# Mutations in a minibinder against a Rhizobium/Agrobacterium thermonuclease family protein

Target: MVICLVASAASAQQPKSSSSAFSVCGSGQRITCVVDGDTFWFRGEKIRIADIDTPELSPPRCERERERGLAAKQRLLDILNSGPLSFEIGAREEDRFGRKLRIVYRDRRSVGDILIAEGLARKWEGSRRSWCE

Starting binder: LQEYKEELAEYKKKLKAYKAGRPGEVNPEYSAGGKLTPEELAFSIKWLKAMVEEYKQKIKEAEAQ

Backbone model:
């Protein structure tokens, strides 16, 4: 028996994707939700993806940064909801603001690498670079 | 309602820090001392002002039964 194959002709339901655990962070709720393309809350902990930089959204520095950051945020939300997650501690356990610094994997693929390949993130190179160019 | 008041307070706090030229106090992405150009700072301040007004309106509407 082929494991968990969904017959496309039957409009079959996705076998396990229904656990959409992440939402976009709204007012007052910060348990499991996405803040922007490199920062999200998971089970009450704020996680910063350690290997990337994405456009800033709160506040943005220009309209281009806002547009690019919204795209990155939506893509991160989709990635996090599409498969099993695992985490490695990055270069440090957490930063001075209490954010957990993690390399994030979805189904054994680095989330940071996916975003970089799609042009939605840049590798972290020790300092923040403008997205307004 | 209470969530909107909390959001408003946070946006006011950010706006105050940005107007004072110290975004690193409220935005971890600037903790390493990165600088904003005058144009970038103005855009950020304008955005924060808009969010303050948006949440004031949300509260007003929620309180008008």
């Amino acid at each position: 028996m082929v494991i968990c194959l969904v017959a496309s002709a039957a409009s079959a339901q996705q076998p396990k994707s229904s656990s959409s655990a992440f939402s976009v962070c709204g007012s007052g709720q910060r348990i499991t939700c996405v803040v922007d393309g490199d920062t999200f809350w998971f089970r009450g902990e704020k996680i910063r993806i350690a290997d990337i930089d994405t456009p800033e959204l709160s506040p943005p520095r220009c309209e281009r940064e806002r547009e690019r950051g919204l795209a990155a945020k939506q893509r991160l939300l989709d990635i996090l909801n599409s498969g099993p997650l695992s985490f490695e501690i990055g270069a440090r356990e957490e930063d001075r603001f209490g954010r957990k610094l993690r390399i994030v994997y979805r189904d054994r693929r680095s989330v940071g690498d996916i975003l970089i390949a799609e042009g939605l993130a840049r590798k972290w190179e020790g300092s923040r670079r403008s997205w307004c160019e | 309602l209470q969530e909107y008041k909390e959001e408003l307070a946070e946006y006011k706090k950010k706006l105050k820090a940005y107007k004072a030229g110290r975004p690193g106090e409220v935005n971890p992405e600037y903790s390493a001392g990165g600088k904003l150009t005058p144009e970038e700072l103005a855009f950020s301040i304008k955005w924060l002002k808009a969010m303050v007004e948006e949440y004031k309106q949300k509260i007003k509407e929620a309180e008008a039964q």

All structures, and all gains, losses and neutral effects described here, were computed rather than measured.

## 1. Tyr30His and Glu54Lys

Next to the starting binder, the Tyr30His/Glu54Lys variant was predicted to bind better. In the binder's loop, His30 still lay against target Arg61 but lacked the tyrosine's hydrogen bond to it. Binder position 54, in helix 2, made no stable contact as either residue. The contacts did not explain the gain, but this variant became the current lead.

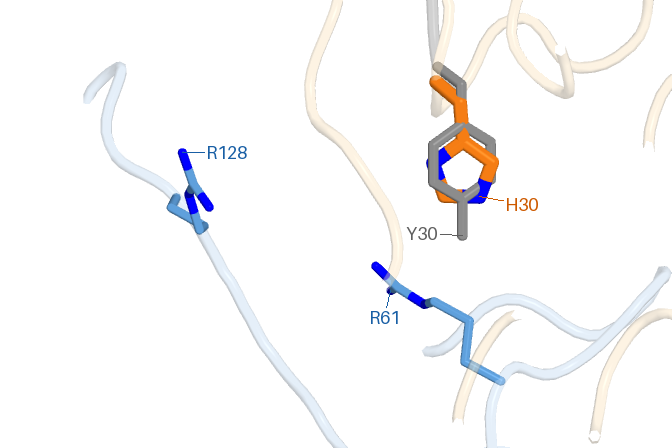
Tyr30His near target Arg61 and Arg128, with the old side chain gray, the new one orange and target residues blue. Only one of the repeated predictions is pictured each time, with dashes for its possible hydrogen bonds; some don't hold up in repeat predictions, and the text doesn't count them.

## 2. Pro28Asp and Ala50Glu

Incorporating Pro28Asp and Ala50Glu left predicted affinity essentially unaltered, and neither was kept. Loop residue Pro28 had rested on target Phe97 and Arg99, whereas aspartate only grazed Phe97. Binder Glu29 took over both contacts and switched a salt bridge from target Arg48 to Lys46, possibly compensating. Position 50 stayed off the interface.

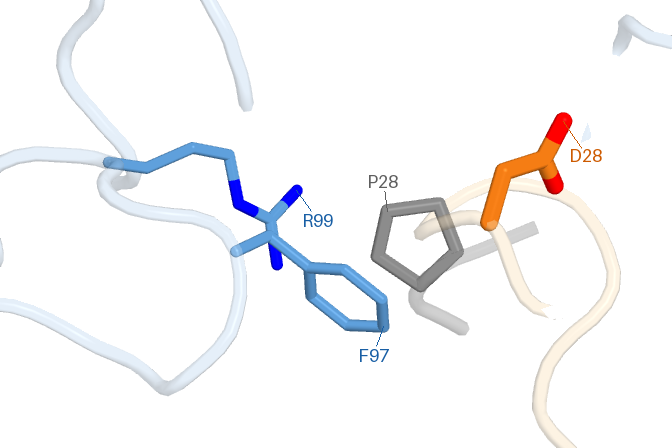
Pro28Asp with target Phe97 and Arg99.

## 3. Glu29Gln, Ser31Ala and Ile59Val

Judged against the current lead, the Glu29Gln/Ser31Ala/Ile59Val variant had a looser predicted hold. Neutralizing loop residue Glu29 removed salt bridges to target Arg48 and Arg99, which may have outweighed relief from nearby acidic residues. Ala31 also lost the serine's contact with target Phe97, while binder position 59 had no steady partner.

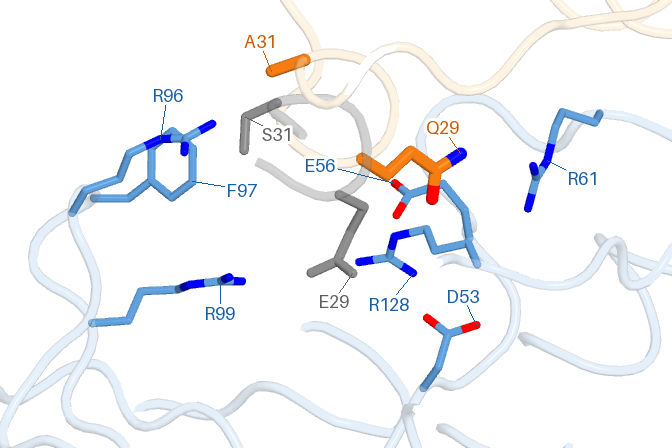
Glu29Gln and Ser31Ala with target residues including Glu56, Phe97, Arg99 and Arg128.

## 4. Asn27Asp and Ala32Pro

The Asn27Asp/Ala32Pro variant was predicted to bind about as well as the current lead and was not retained. Both loop positions had little or no target contact. Elsewhere, binder His30 gained a hydrogen bond to target Glu56 while binder Lys14 lost one to target Ser58, perhaps an even trade.

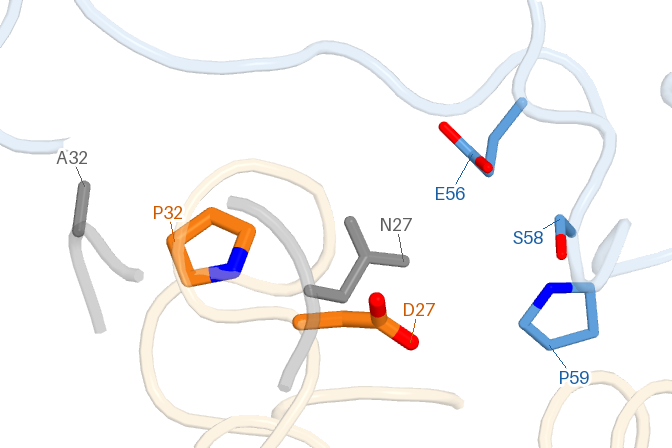
Asn27Asp and Ala32Pro with target Glu56, Ser58 and Pro59.

## 5. Ser31Leu and Ser44Ala

Introducing Ser31Leu and Ser44Ala reduced predicted affinity. Leu31 lost the contact with target Phe97. In helix 2, Ala44 still met target Pro59 but, lacking a hydroxyl, could not hydrogen-bond to the backbone of target Pro60. Either loss could have been responsible.

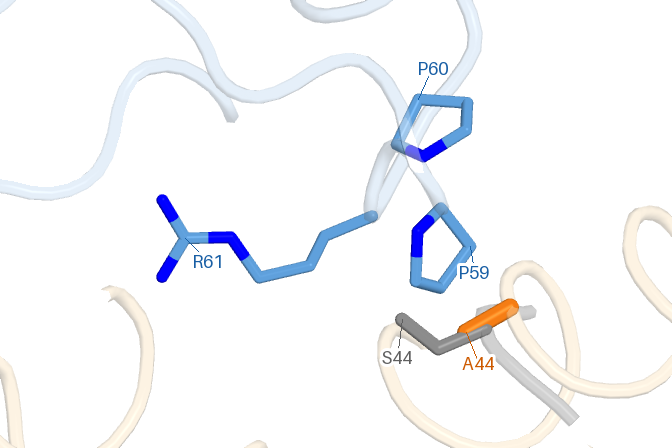
Ser44Ala with target Pro59, Pro60 and Arg61.

## 6. His30Asp, Phe43Arg and Leu48Trp

Relative to the current lead, the His30Asp/Phe43Arg/Leu48Trp variant had a much looser modelled hold, with no reliable binding geometry. In helix 2, Phe43 had covered target Pro60 through Glu63, and Leu48 had met target Pro59. A positive charge near target Arg61, or extra bulk against the proline, may have been disruptive, although His30Asp also altered an Arg61 contact.

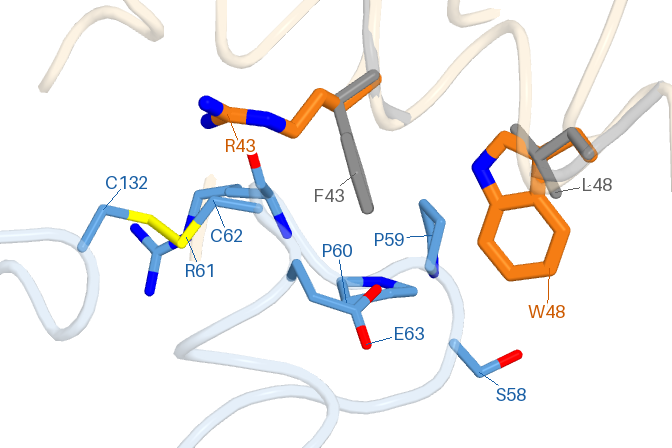
Phe43Arg and Leu48Trp, overlaid on the earlier pose, with target Ser58 through Glu63 and Cys132.

## 7. Lys14Thr and Trp47Leu

The Lys14Thr/Trp47Leu variant was predicted to bind far worse than the current lead and could not be placed confidently. Lys14, in helix 1, had hydrogen-bonded to target Ser58, and Trp47, in helix 2, had spanned target Ser58, Pro59 and Pro60. Threonine probably lacked the reach, and leucine the broad ring that suits proline surfaces.

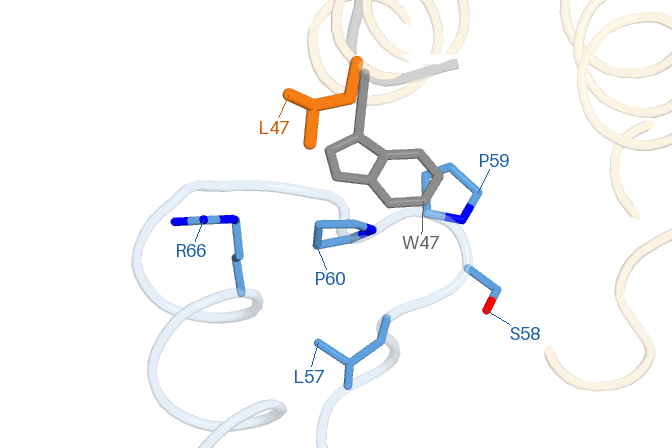
Trp47Leu with target Leu57 through Pro60 and Arg66.

## 8. His30Asp and Tyr55Phe

Incorporating His30Asp and Tyr55Phe had little effect on predicted affinity, so the current lead stood. Asp30 replaced packing against target Arg61 with a salt bridge, and position 55 only brushed target Ser27 with either ring. This tolerance suggested that the helix 2 mutations had been the main problem in variant 6.

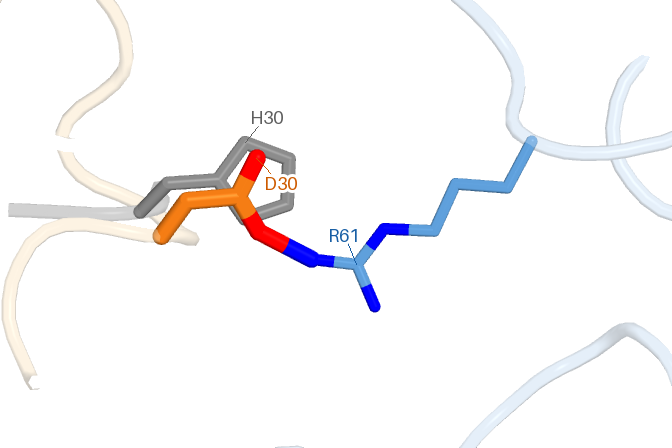
His30Asp with target Arg61.

## 9. Tyr4Met and Leu48Arg

Against the current lead, the Tyr4Met/Leu48Arg variant's computed hold was far looser, and its placement was uncertain. Tyr4, in helix 1, had rested on target Ser27. Arginine at 48 replaced a nonpolar partner of target Pro59 with a charged one, plausibly a poor match, though the two effects were not separated.

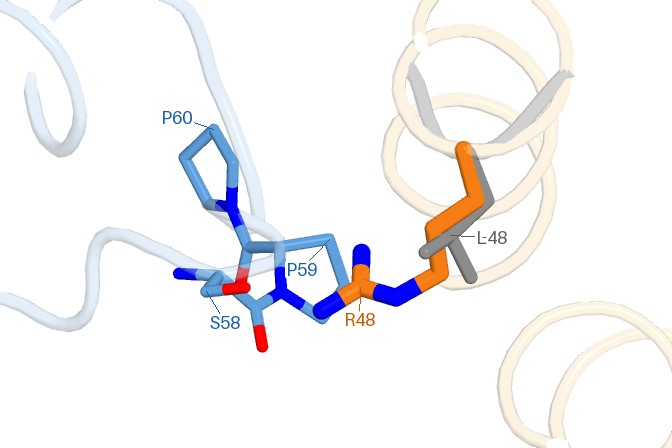
Leu48Arg, overlaid on the earlier pose, with target Ser58, Pro59 and Pro60.

## 10. Glu7Asp and Ser31Ala

The Glu7Asp/Ser31Ala variant was predicted to bind about as well as the current lead and was set aside. In helix 1, Asp7 hydrogen-bonded to target Ser27, which the longer glutamate had only skimmed. Ala31 kept contact with target Phe97 this time, pointing to Glu29Gln as the likelier liability in variant 3.

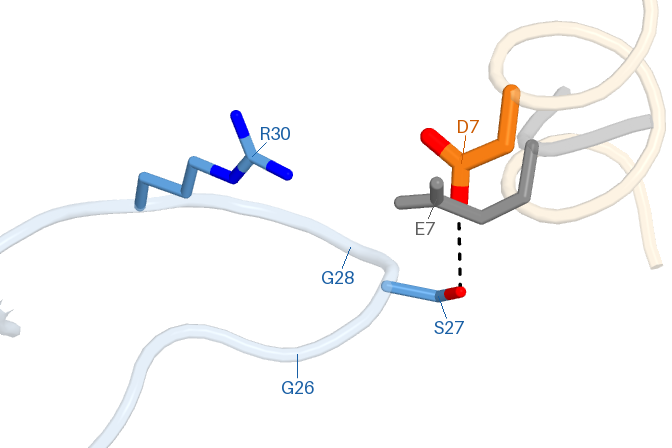
Glu7Asp with target Gly26, Ser27, Gly28 and Arg30.

## 11. Tyr18Trp and Ser44Leu

Introducing Tyr18Trp and Ser44Leu sharply reduced predicted affinity and left no dependable model of the complex. The original residues had both met target Pro59, one from each helix. Larger replacements may have crowded it, and leucine could not supply the serine's hydrogen bond to target Pro60.

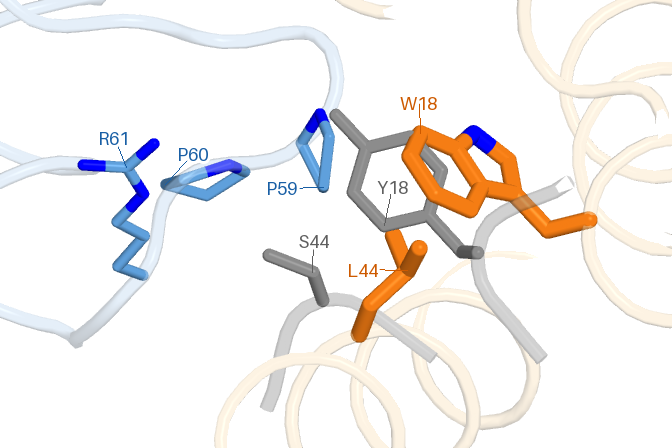
Ser44Leu and Tyr18Trp with target Pro59, Pro60 and Arg61.

## 12. Leu36Met and Ser44Asn

Judged against the current lead, the Leu36Met/Ser44Asn variant had a much looser predicted hold and no trustworthy pose. Loop residue Leu36 had lain against target Arg61. Asparagine can donate hydrogen bonds but may have been too large for the serine's place beside target Pro60; a contribution from Met36 could not be excluded.

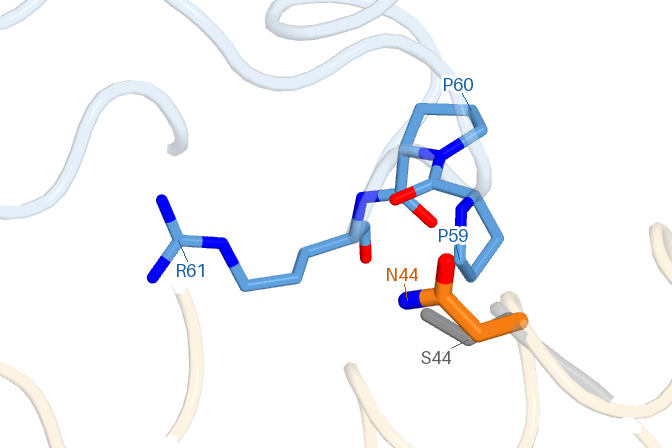
Ser44Asn, overlaid on the earlier pose, with target Pro59, Pro60 and Arg61.

## 13. Leu1Asn, Glu3Ser and Pro28Asp

Next to the current lead, the Leu1Asn/Glu3Ser/Pro28Asp variant was predicted to bind better, and replaced it. Position 1 made no stable contact, and Ser3, in helix 1, kept target Ser27 but lost Gly28. The pose shifted, and binder Glu29 again paired with target Lys46 and moved away from target Asp38 and Asp53. Because that rearrangement had brought no gain in variant 2, it did not by itself explain the result.

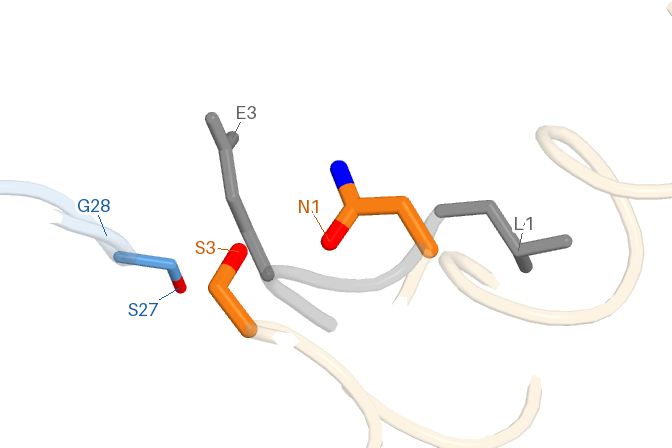
Glu3Ser and Leu1Asn with target Ser27 and Gly28.

## 14. Ser3Glu and Ala32Pro

Incorporating Ser3Glu and Ala32Pro boosted predicted affinity, and both were carried forward. The restored glutamate again reached target Gly28 as well as Ser27. Pro32, like alanine, lay only marginally against target Arg61 and Arg128. It may have stiffened the loop, although variant 4, which also carried it, had shown no benefit.

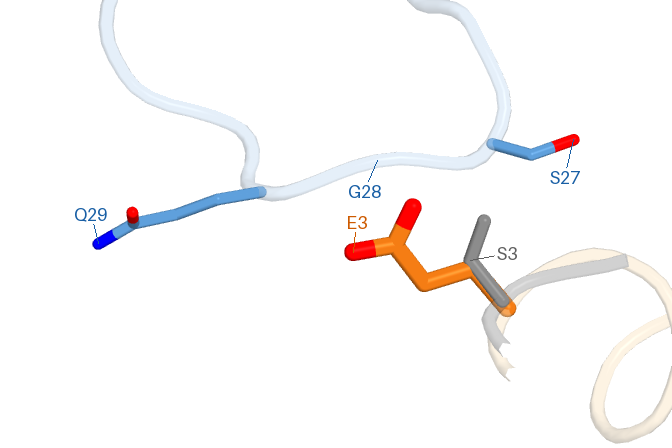
Ser3Glu with target Ser27, Gly28 and Gln29.

## 15. Asp28Ser, Phe43Tyr and Ser44Pro

Compared with the current lead, the Asp28Ser/Phe43Tyr/Ser44Pro variant's modelled hold was far looser. Position 28 remained peripheral, and Tyr43 kept the ring's contacts while adding a hydrogen bond to target Glu63. Pro44 was the likelier cause, since it lost the bond to target Pro60 and could have strained helix 2. Binder Glu29 also lost its salt bridge to target Lys46.

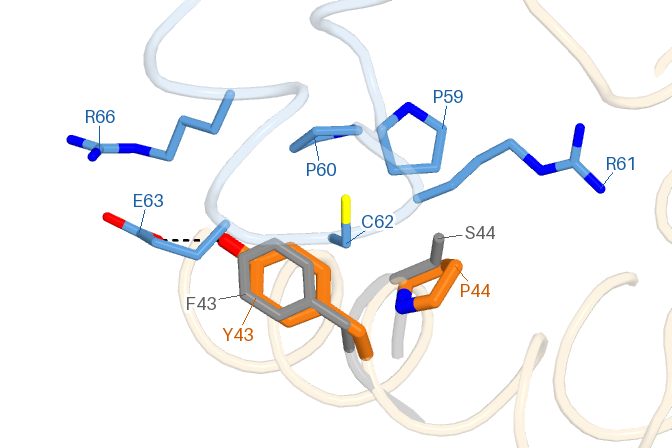
Phe43Tyr and Ser44Pro with target Pro59 through Glu63 and Arg66.

## 16. Tyr18Thr and Asp28Glu

The Tyr18Thr/Asp28Glu variant was predicted to bind far worse than the current lead. The short threonine no longer reached target Pro59, a plausible cause. Glu28, like aspartate, only grazed target Phe97, but binder Asn27 lost a hydrogen bond to target Arg96, so changes in the loop may also have mattered.

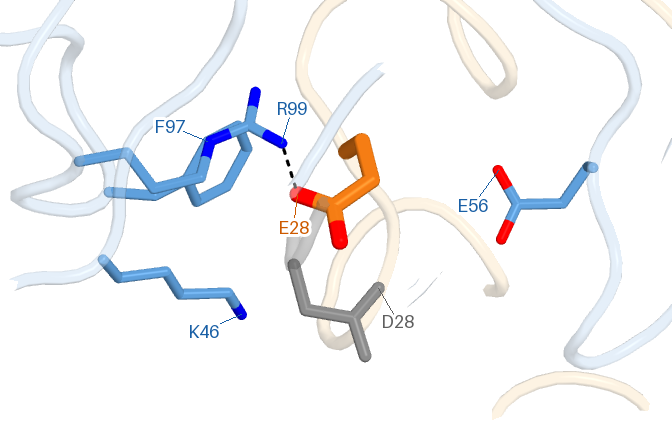
Asp28Glu with target Lys46, Glu56, Phe97 and Arg99, the old binder overlaid on the new pose.

## Final design and target preferences

Variant 14 was the best overall, with far better predicted binding than the starting binder and a confidently modelled interface. It carried Leu1Asn, Pro28Asp, Tyr30His, Ala32Pro and Glu54Lys.

Final binder: NQEYKEELAEYKKKLKAYKAGRPGEVNDEHSPGGKLTPEELAFSIKWLKAMVEKYKQKIKEAEAQ

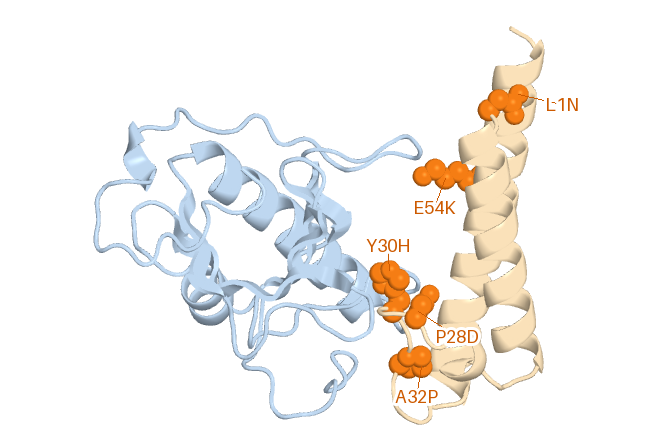
The final complex, with the target pale blue, the binder pale orange and side chains differing from the start as orange spheres.

Although no mutation was tested alone, the predictions favored preserving the binder's fit around target Ser58 through Glu63. This meant aromatic rings at Tyr18, Phe43 and Trp47, nonpolar Leu36 and Leu48, the long hydrogen-bond donor Lys14, and the small hydroxyl of Ser44. Every variant that replaced Ser44 fared worse.

In the binder's loop, the predictions favored an acidic Glu29 near target Lys46 and Arg99, while position 30 accepted histidine or aspartate. In helix 1, Glu3 and Tyr4 covered the patch around target Ser27. The improved variants changed only the loop and the periphery, and the models argued against adding bulk or charge, or shortening side chains, around target Pro59 and Pro60.